Student: The target is thymidine kinase from Agrobacterium fabrum: MAKLYFNYSTMNAGKSTMLLQASYNYQERGMRTLIFTAAFDDRAGVGRVASRIGLSSEARTFDENTDLFAEVAALHAQAPVACVFVDEANFLSEHHVWQLANIADRLNIPVMTYGLRTDFQGKLFPASKELLAIADELREIRTICHCGRKATMVARFDSEGKVVTEGAQIEVGGNGKYVSFCRRHWVETFNCS

The starting minibinder is: DDDDDDFTMDDFFEQFFELEDMFLEAEEGGGDDPDNAFFLRALFEAFEALFDRYAARWRARLR

Co-folded model of the target and the binder:
């Protein structure tokens, strides 16, 4: 039976590479995949997923009004879909997470979500909270603090290199400087005065 | 409930995640190491073999 997966980490590095490599391997064997990402691109309905190693793919975008189940069901009826990938899953709404669960349960299509667990203030994203609660499988993508310990938190820095401690949980623009830390160094950084 | 299949979707994702974990660990260790480059090549071949096995089962389930 198909499952809903939540692959979470402290930053996007590595996640896009894994997503794109998986999708590429599916496609080379004639297995159709769908990739969704958040609608931060000004182009109508077209986003992009890119990795540091130069892989990229066009993606379908989602916003608050997107019905992910209906969209996938319609595409699946045209030609079978082997896997649904959702990048930037922390930007989903809670109702989207249940739509993804329905894709797995009712269409028998595995759904691979990738995203952050907590924001730069150490708070859960609403969709990440829902995914942690209902996904069939939870997988932590390990990242490393500068001290060599496992990173579990993310800090945000502005264009001047100063740590950001206040502001919207979601920032349009995507190029904020995010750095992964273990909790100890995150607290030290966050409390920097 | 595909008891007559030797290679299930669960088997695929279990092995896929194992390979991804190895990839992430190798990438963390640096790409310039000659031993790391050899390991990454073998890893990509393992990914390909895994997907070849799964593709045959996925197509069979479509029938």
């Amino acid at each position: 039976m198909a499952k809903l997966y939540f692959n979470y980490s402290t930053m996007n590095a590595g996640k896009s590479t894994m997503l794109l490599q998986a999708s590429y391997n599916y496609q080379e064997r004639g297995m159709r995949t769908l990739i969704f990402t958040a609608a931060f691109d000004d182009r109508a309905g077209v986003g992009r997923v890119a990795s540091r190693i130069g892989l990229s793919s066009e993606a379908r975008t989602f916003d608050e009004n997107t019905d992910l189940f209906a969209e996938v069901a319609a595409l699946h009826a045209q030609a079978p879909v082997a896997c649904v990938f959702v990048d930037e899953a922390n930007f989903l709404s809670e109702h989207h997470v249940w739509q993804l669960a329905n894709i797995a349960d009712r269409l028998n299509i595995p759904v691979m979500t990738y995203g952050l667990r907590t924001d730069f203030q150490g708070k859960l994203f609403p969709a990440s909270k829902e995914l942690l609660a209902i996904a069939d499988e939870l997988r932590e993508i390990r990242t490393i603090c500068h001290c060599g310990r496992k990173a579990t938190m993310v800090a945000r820095f502005d264009s001047e290199g100063k740590v950001v401690t206040e502001g919207a949980q979601i920032e349009v623009g995507g190029n904020g400087k995010y750095v992964s830390f273990c909790r100890r160094h995150w607290v030290e950084t966050f409390n920097c005065s | 409930d595909d008891d007559d299949d030797d290679f299930t979707m669960d088997d695929f994702f279990e092995q896929f995640f194992e390979l991804e974990d190895m990839f992430l660990e190798a990438e963390e260790g640096g790409g310039d190491d000659p031993d790391n480059a050899f390991f990454l090549r073998a890893l990509f071949e393992a990914f390909e073999a895994l997907f070849d096995r799964y593709a045959a089962r996925w197509r069979a389930r479509l029938r």

All structures and binding effects here are computational predictions, not experimental measurements.

How would predicted binding shift if the binder took on F13H+F23Y? Its Phe13 rests against the target's Tyr5, Pro110 and Met112, and its Phe23 against Thr17.

Tutor: It would probably strengthen, and this variant becomes the parent for the next substitutions. His13 keeps those neighbours and adds a hydrogen bond to target Tyr5, while Tyr23 lies against target Met18. A ring that also hydrogen-bonds may suit the spot beside Tyr5, but either substitution could be responsible.

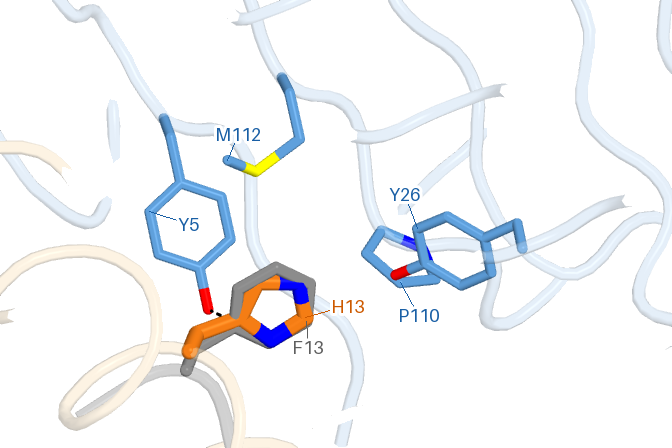
F13H, with the old side chain gray, the new one orange, and target Tyr5, Tyr26, Pro110 and Met112 blue. These views use one predicted model apiece and draw its polar contacts as dashes; the discussion ignores those that don't recur across predictions.

Student: Binder Phe51 covers target Ala22, Asn25, Tyr26 and Arg29, and Tyr54 meets target Tyr26 and Met31. Phe44 only grazes target Gln21, and Phe47 has no lasting contact. How would you classify the predicted effect of F44R+F47L+F51L+Y54F?

Tutor: Strongly affinity-reducing, with no reliable bound arrangement predicted. Losing the broad ring of Phe51 is a plausible cause, though the other substitutions may contribute.

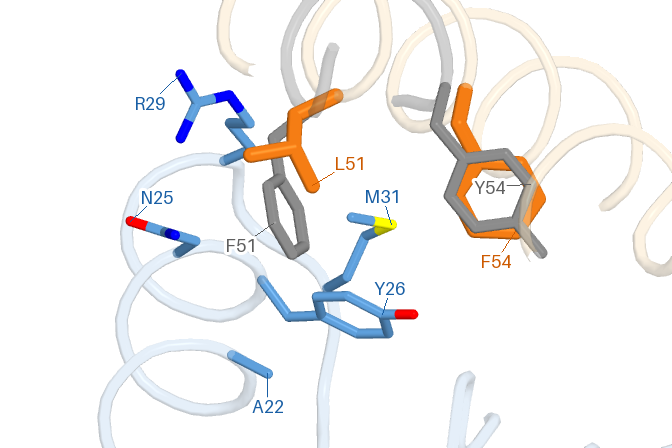
F51L and Y54F with target Ala22, Asn25, Tyr26, Arg29 and Met31.

Student: What happens to modelled binding when the binder carries N36M? Asn36 makes no consistent contact with the target.

Tutor: Binding probably deteriorates sharply. The binder sits differently, with Met36 against target Tyr5 and Arg139, which binder Phe17 covers in the parent. An extra hydrophobic side chain may encourage a competing, poorer arrangement.

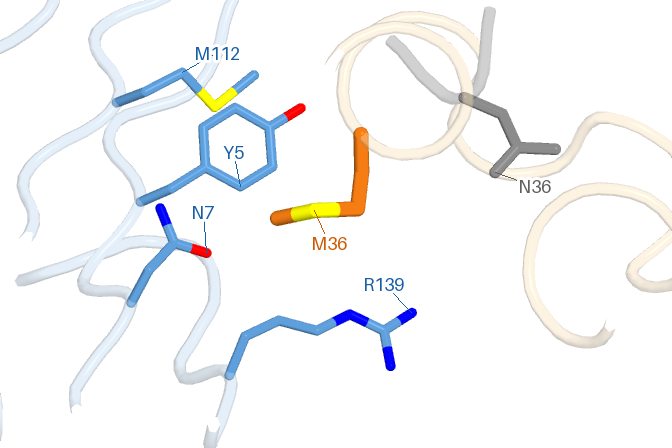
N36M, with the old binder laid onto the new pose, near target Tyr5, Asn7, Met112 and Arg139.

Student: Binder Ala55 tucks against target Arg29 and Met31. Does A55N raise predicted binding?

Tutor: It doesn't; it is expected to lower it. Asn55 touches the same residues, so its larger, polar side chain probably fits less well or sheds water without gaining a hydrogen bond.

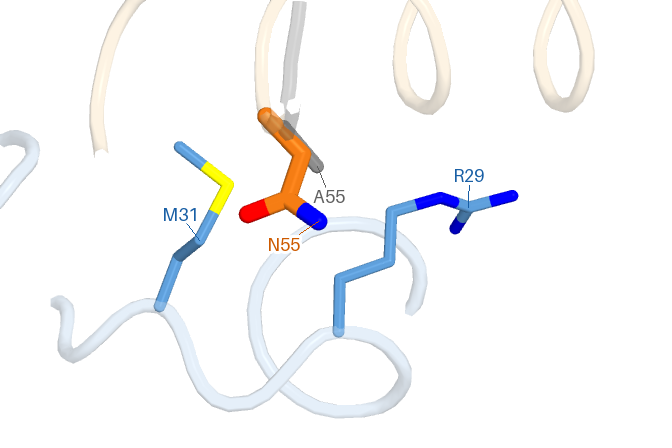
A55N beside target Arg29 and Met31.

Student: How would predicted binding shift with A55I, replacing that same alanine against target Arg29 and Met31?

Tutor: It would likely weaken greatly. Ile55 keeps both partners, and binder Tyr23 and Phe44 even gain contacts with target Thr17 and Gln21, respectively. Since polar and hydrophobic replacements both lose ground, the likely constraint is size.

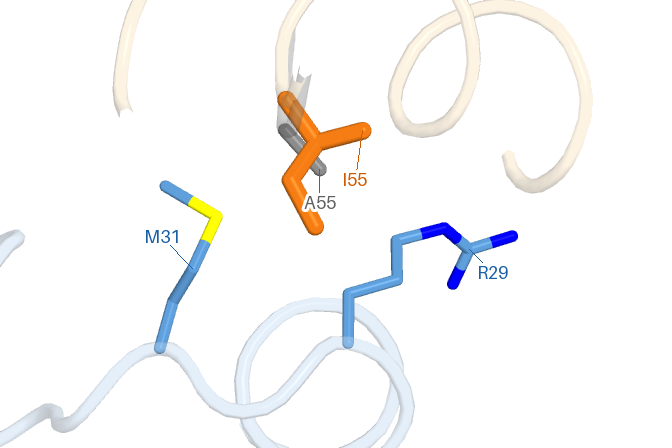
A55I beside target Arg29 and Met31.

Student: Binder Phe17 lies on target Tyr5, Met112 and Arg139. Is F17W predicted to be affinity-enhancing, affinity-reducing or neutral?

Tutor: Affinity-reducing, by a wide predicted margin. Trp17 retains those contacts and reaches target Asn7, but binder Ala55 loses touch with target Met31. The bulkier ring may disturb how the helices sit.

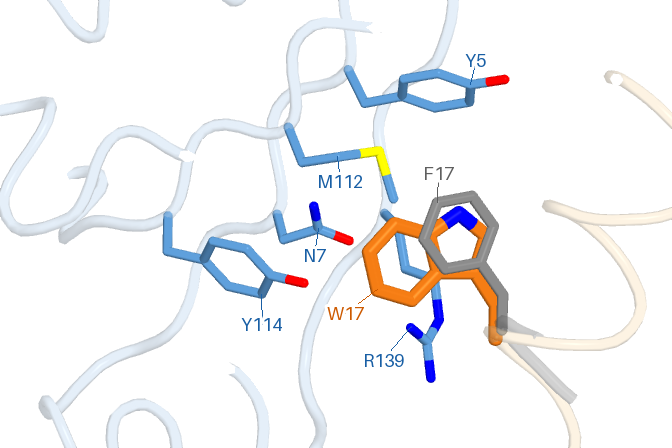
F17W among target Tyr5, Asn7, Met112, Tyr114 and Arg139.

Student: What happens to modelled binding with F17I+Y54N? Phe17 has those same partners, and binder Tyr54 leans on target Tyr26 and Met31.

Tutor: Binding probably deteriorates severely, and the binder cannot be placed with confidence. Removing a ring from each contacting helix may cost too much hydrophobic surface, though the two effects cannot be separated.

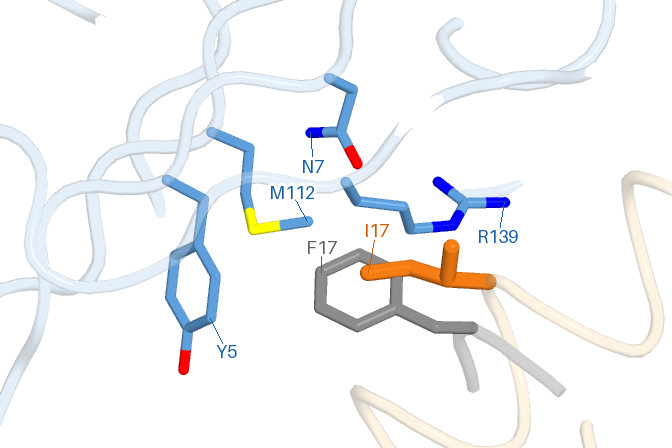
F17I, with the variant laid onto the parent's pose, near target Tyr5, Asn7, Met112 and Arg139.

Student: Binder Glu28 just brushes target Arg142, Thr143 and Ile144. Say whether E28Q raises predicted binding.

Tutor: It doesn't; predicted binding is about flat, so the parent stays. Gln28 still skims target Arg142 and Ile144, while binder Leu24 loses contact with target Met18. The charge at this edge seems to matter little.

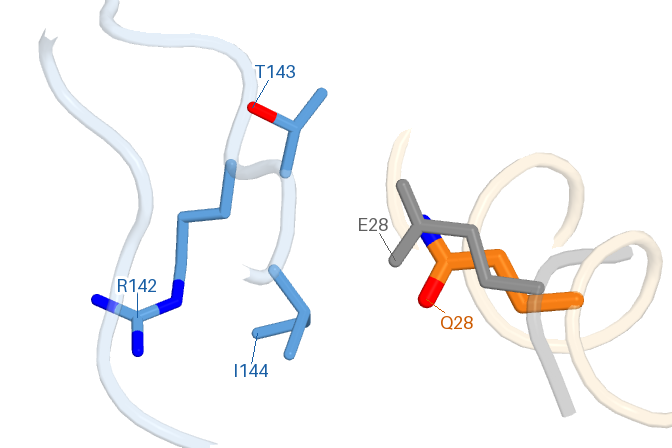
E28Q near target Arg142, Thr143 and Ile144.

Student: Binder His13 hydrogen-bonds to target Tyr5 and touches Pro110 and Met112, while Phe51 covers target Ala22, Asn25, Tyr26 and Arg29. How would H13F+F51Y shift predicted binding?

Tutor: It would probably not shift, and neither substitution is kept. Phe13 preserves the packing without the hydrogen bond, and Tyr51 keeps every partner except Ala22. Both positions seem to tolerate a similar ring, unless opposing effects cancel.

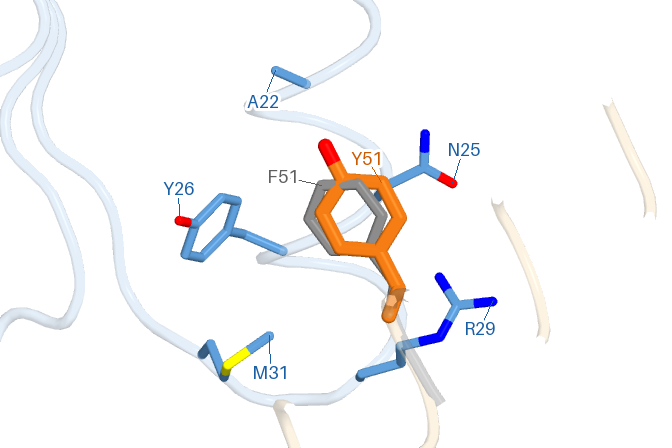
F51Y with target Ala22, Asn25, Tyr26, Arg29 and Met31.

Student: Binder Asp10 forms a salt bridge with target Lys3, and Leu24 touches target Met18. Classify the predicted effect of D10L+L24G.

Tutor: Likely affinity-reducing. Leu10 touches Lys3 but cannot pair with its charge, and Gly24 makes no stable contact. Binder His13 also loses its hydrogen bond to target Tyr5 and its contact with Met112, and binder Glu20 comes off target Met18. The missing salt bridge and glycine's tendency to loosen helices could both contribute.

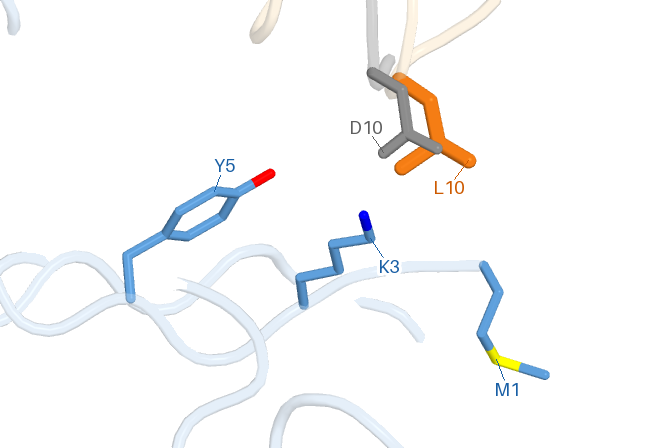
D10L near target Met1, Lys3 and Tyr5.

Student: What happens to modelled binding with H13M+F16W+Y23T+D52Q? His13 meets target Tyr5, Pro110 and Met112, Phe16 meets target Ala22 and Met112, Tyr23 touches target Met18, and Asp52 forms a salt bridge with target Arg29.

Tutor: Binding probably falls steeply. Trp16 additionally reaches target Tyr26 and Phe85, but Met13 gives up Pro110 and the hydrogen bond to Tyr5, and Thr23 has no regular partner. Gln52 holds Arg29 by a hydrogen bond in place of the salt bridge, and binder Phe51 slips off that arginine. These losses may add up, or the tryptophan may crowd the interface.

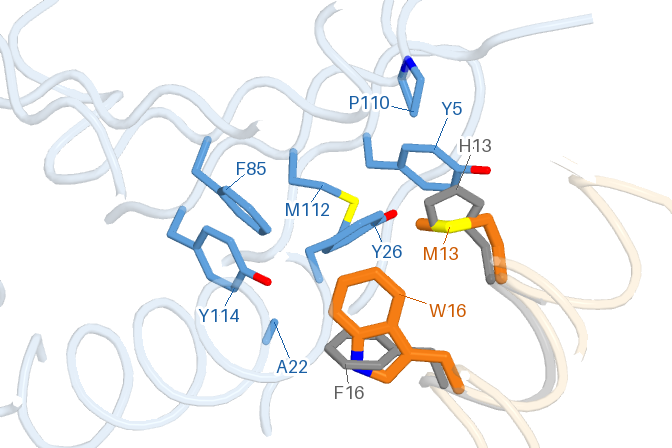
H13M and F16W among target Tyr5, Ala22, Tyr26, Phe85, Pro110 and Met112.

Student: Binder Phe16 and Phe17 share target Met112, with the first also on Ala22 and the second on Tyr5 and Arg139. Does F16L+F17L raise predicted binding?

Tutor: It doesn't; it likely lowers it. Leu16 no longer holds a contact, and Leu17 keeps Tyr5 and Arg139 but misses Met112. Leucine is hydrophobic too, but apparently lacks the reach of these rings.

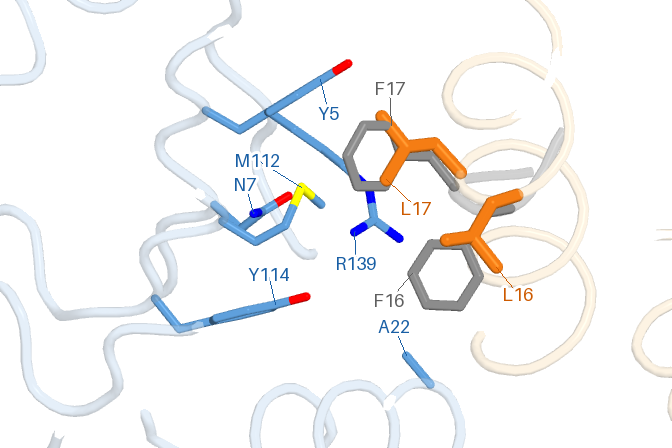
F16L and F17L among target Tyr5, Ala22, Met112 and Arg139.

Student: How would predicted binding shift with F51Q, replacing the ring that covers target Ala22, Asn25, Tyr26 and Arg29?

Tutor: It would likely weaken drastically, and no trustworthy pose emerges. This variant isolates position 51, and suggests that a flexible, polar amide cannot replace a flat hydrophobic face against this target helix.

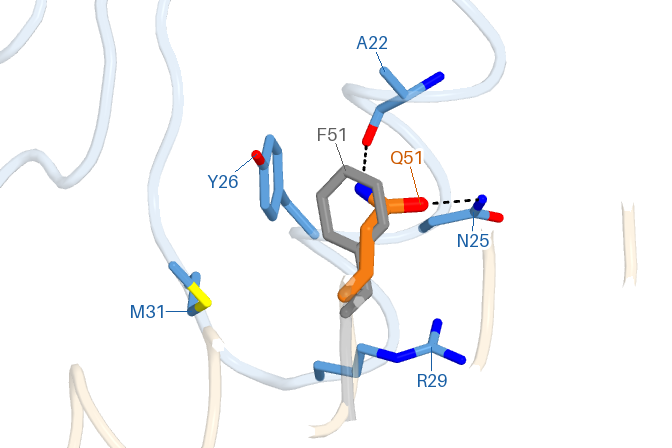
F51Q with target Ala22, Asn25, Tyr26, Arg29 and Met31.

Student: Binder Glu20 touches target Met18, hydrogen-bonds to Tyr114 and forms a salt bridge with Arg139. How would you classify E20Q's predicted effect?

Tutor: Likely affinity-enhancing, and it becomes the parent. Gln20 gives up the salt bridge but hydrogen-bonds to both target Asn7 and Tyr114, lying against Met18 and Tyr114. An amide can donate as well as accept hydrogen bonds and costs less to bury than a charge, which may suit this site. Elsewhere, binder Glu28 gains a hydrogen bond to the backbone of target Ile144, binder Leu24 leaves Met18, and binder Glu48 comes near the like-charged target Glu28.

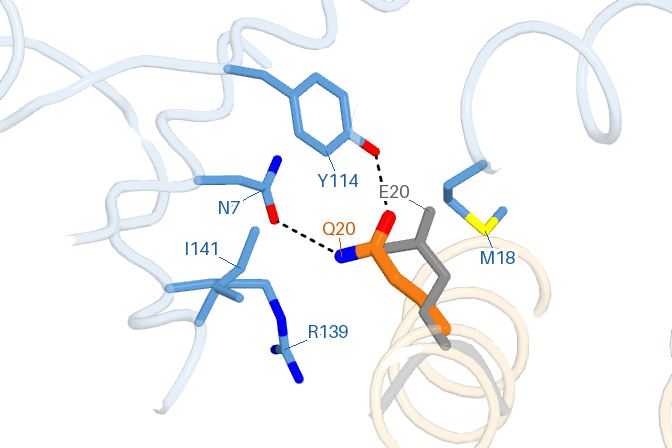
E20Q among target Asn7, Met18, Tyr114, Arg139 and Ile141.

Student: What happens to modelled binding with D2E+L43V+W58Y+R59H? Binder Asp2 and Leu43 have no persistent target contacts, Trp58 rests on target Met31, Pro80 and Ala82, and Arg59 hydrogen-bonds to the backbone of target Arg29.

Tutor: Binding probably improves, and all four substitutions pass into the parent. Tyr58 keeps Met31 and Ala82, while His59 preserves the backbone bond and adds contact with target Gly30. Glu2 and Val43 remain unengaged. Binder Glu48 is no longer close to target Glu28, and binder Tyr54 loses target Tyr26. Compact rings may fit these target loops better, but no single substitution can take the credit.

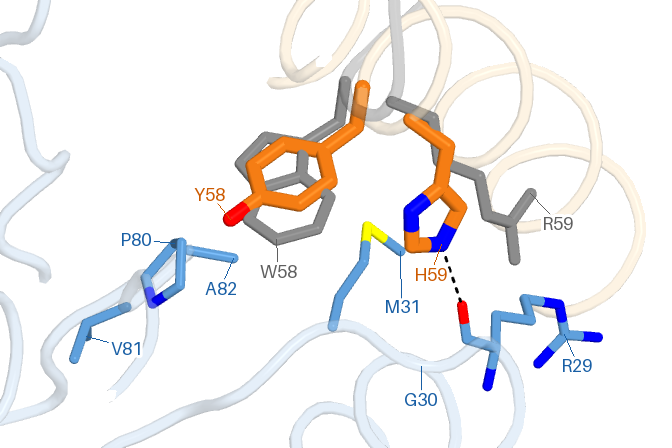
W58Y and R59H near target Arg29, Gly30, Met31, Pro80 and Ala82.

Student: Binder Glu28 now hydrogen-bonds to the backbone of target Ile144, and binder Ala49 has no regular partner. Say whether E28Q+A49R raises predicted binding.

Tutor: It doesn't; binding is expected to stay level, and the parent is unchanged. Gln28 bonds instead to the backbone of target Arg142 and touches Thr143, while Arg49 finds no lasting contact. One backbone bond probably stands in for the other.

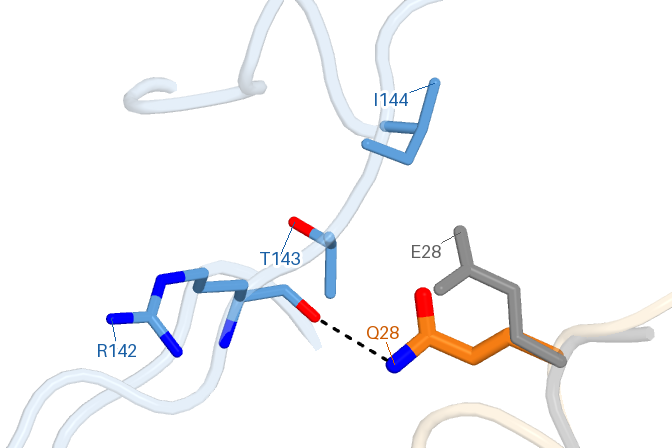
E28Q beside target Arg142, Thr143 and Ile144.

Student: Binder Phe47 only grazes target Asn25. How would F47I shift predicted binding?

Tutor: It would likely weaken. Ile47 grazes Asn25 too, so the local contact doesn't explain it. Farther away, binder Phe12 loses target Tyr26 and binder Phe16 loses target Met18 and Met112, although Asp10 gains packing against target Lys3 and His13 a hydrogen bond to Tyr26. Phe47 may help position the neighbouring binder helix.

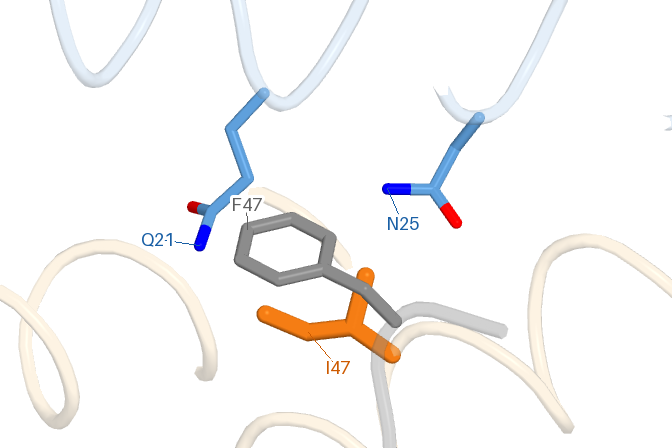
F47I near target Gln21 and Asn25.

Student: Which design comes out best overall?

Tutor: The one carrying D2E+F13H+E20Q+F23Y+L43V+W58Y+R59H. It is predicted to bind far better than the starting design, with a confidently modelled interface.

Its sequence is: DEDDDDFTMDDFHEQFFELQDMYLEAEEGGGDDPDNAFFLRAVFEAFEALFDRYAARYHARLR

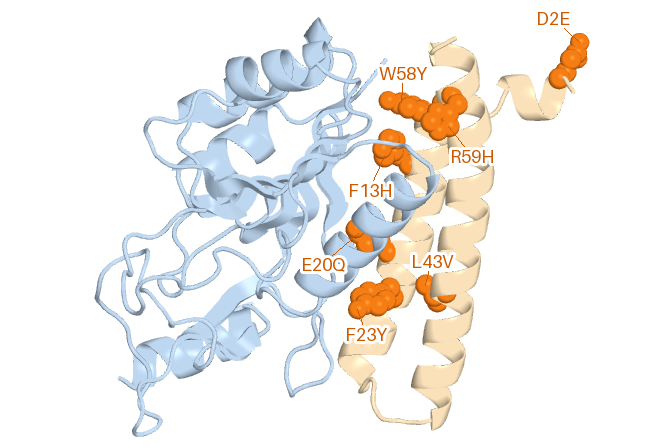
The whole final complex, with the target pale blue, the binder pale orange, and side chains that differ from the start as orange spheres.

Student: What does this target want from a binder?

Tutor: The predictions favor two helices presenting rings of well-matched size. On one, binder His13, Phe16 and Phe17 cover the target's strand surface around Tyr5 and Met112. Beside them, neutral Gln20 is preferred to glutamate and bonds to target Asn7 and Tyr114. On the other, an aromatic residue at 51 lies across target Asn25, Tyr26 and Arg29, a small Ala55 fits against Arg29 and Met31, and Tyr58 and His59 meet the nearby target loops. Binder Asp10, Asp21 and Asp52 keep salt bridges to target Lys3, Arg139 and Arg29, respectively, though none is tested alone. Binder position 28 accepts glutamate or glutamine.

The predictions argue against larger side chains at 55, tryptophan at 17, leucines at both 16 and 17, and glutamine at 51. They also disfavor methionine at 36 and isoleucine at 47, even though the original binder residues there hardly touch the target.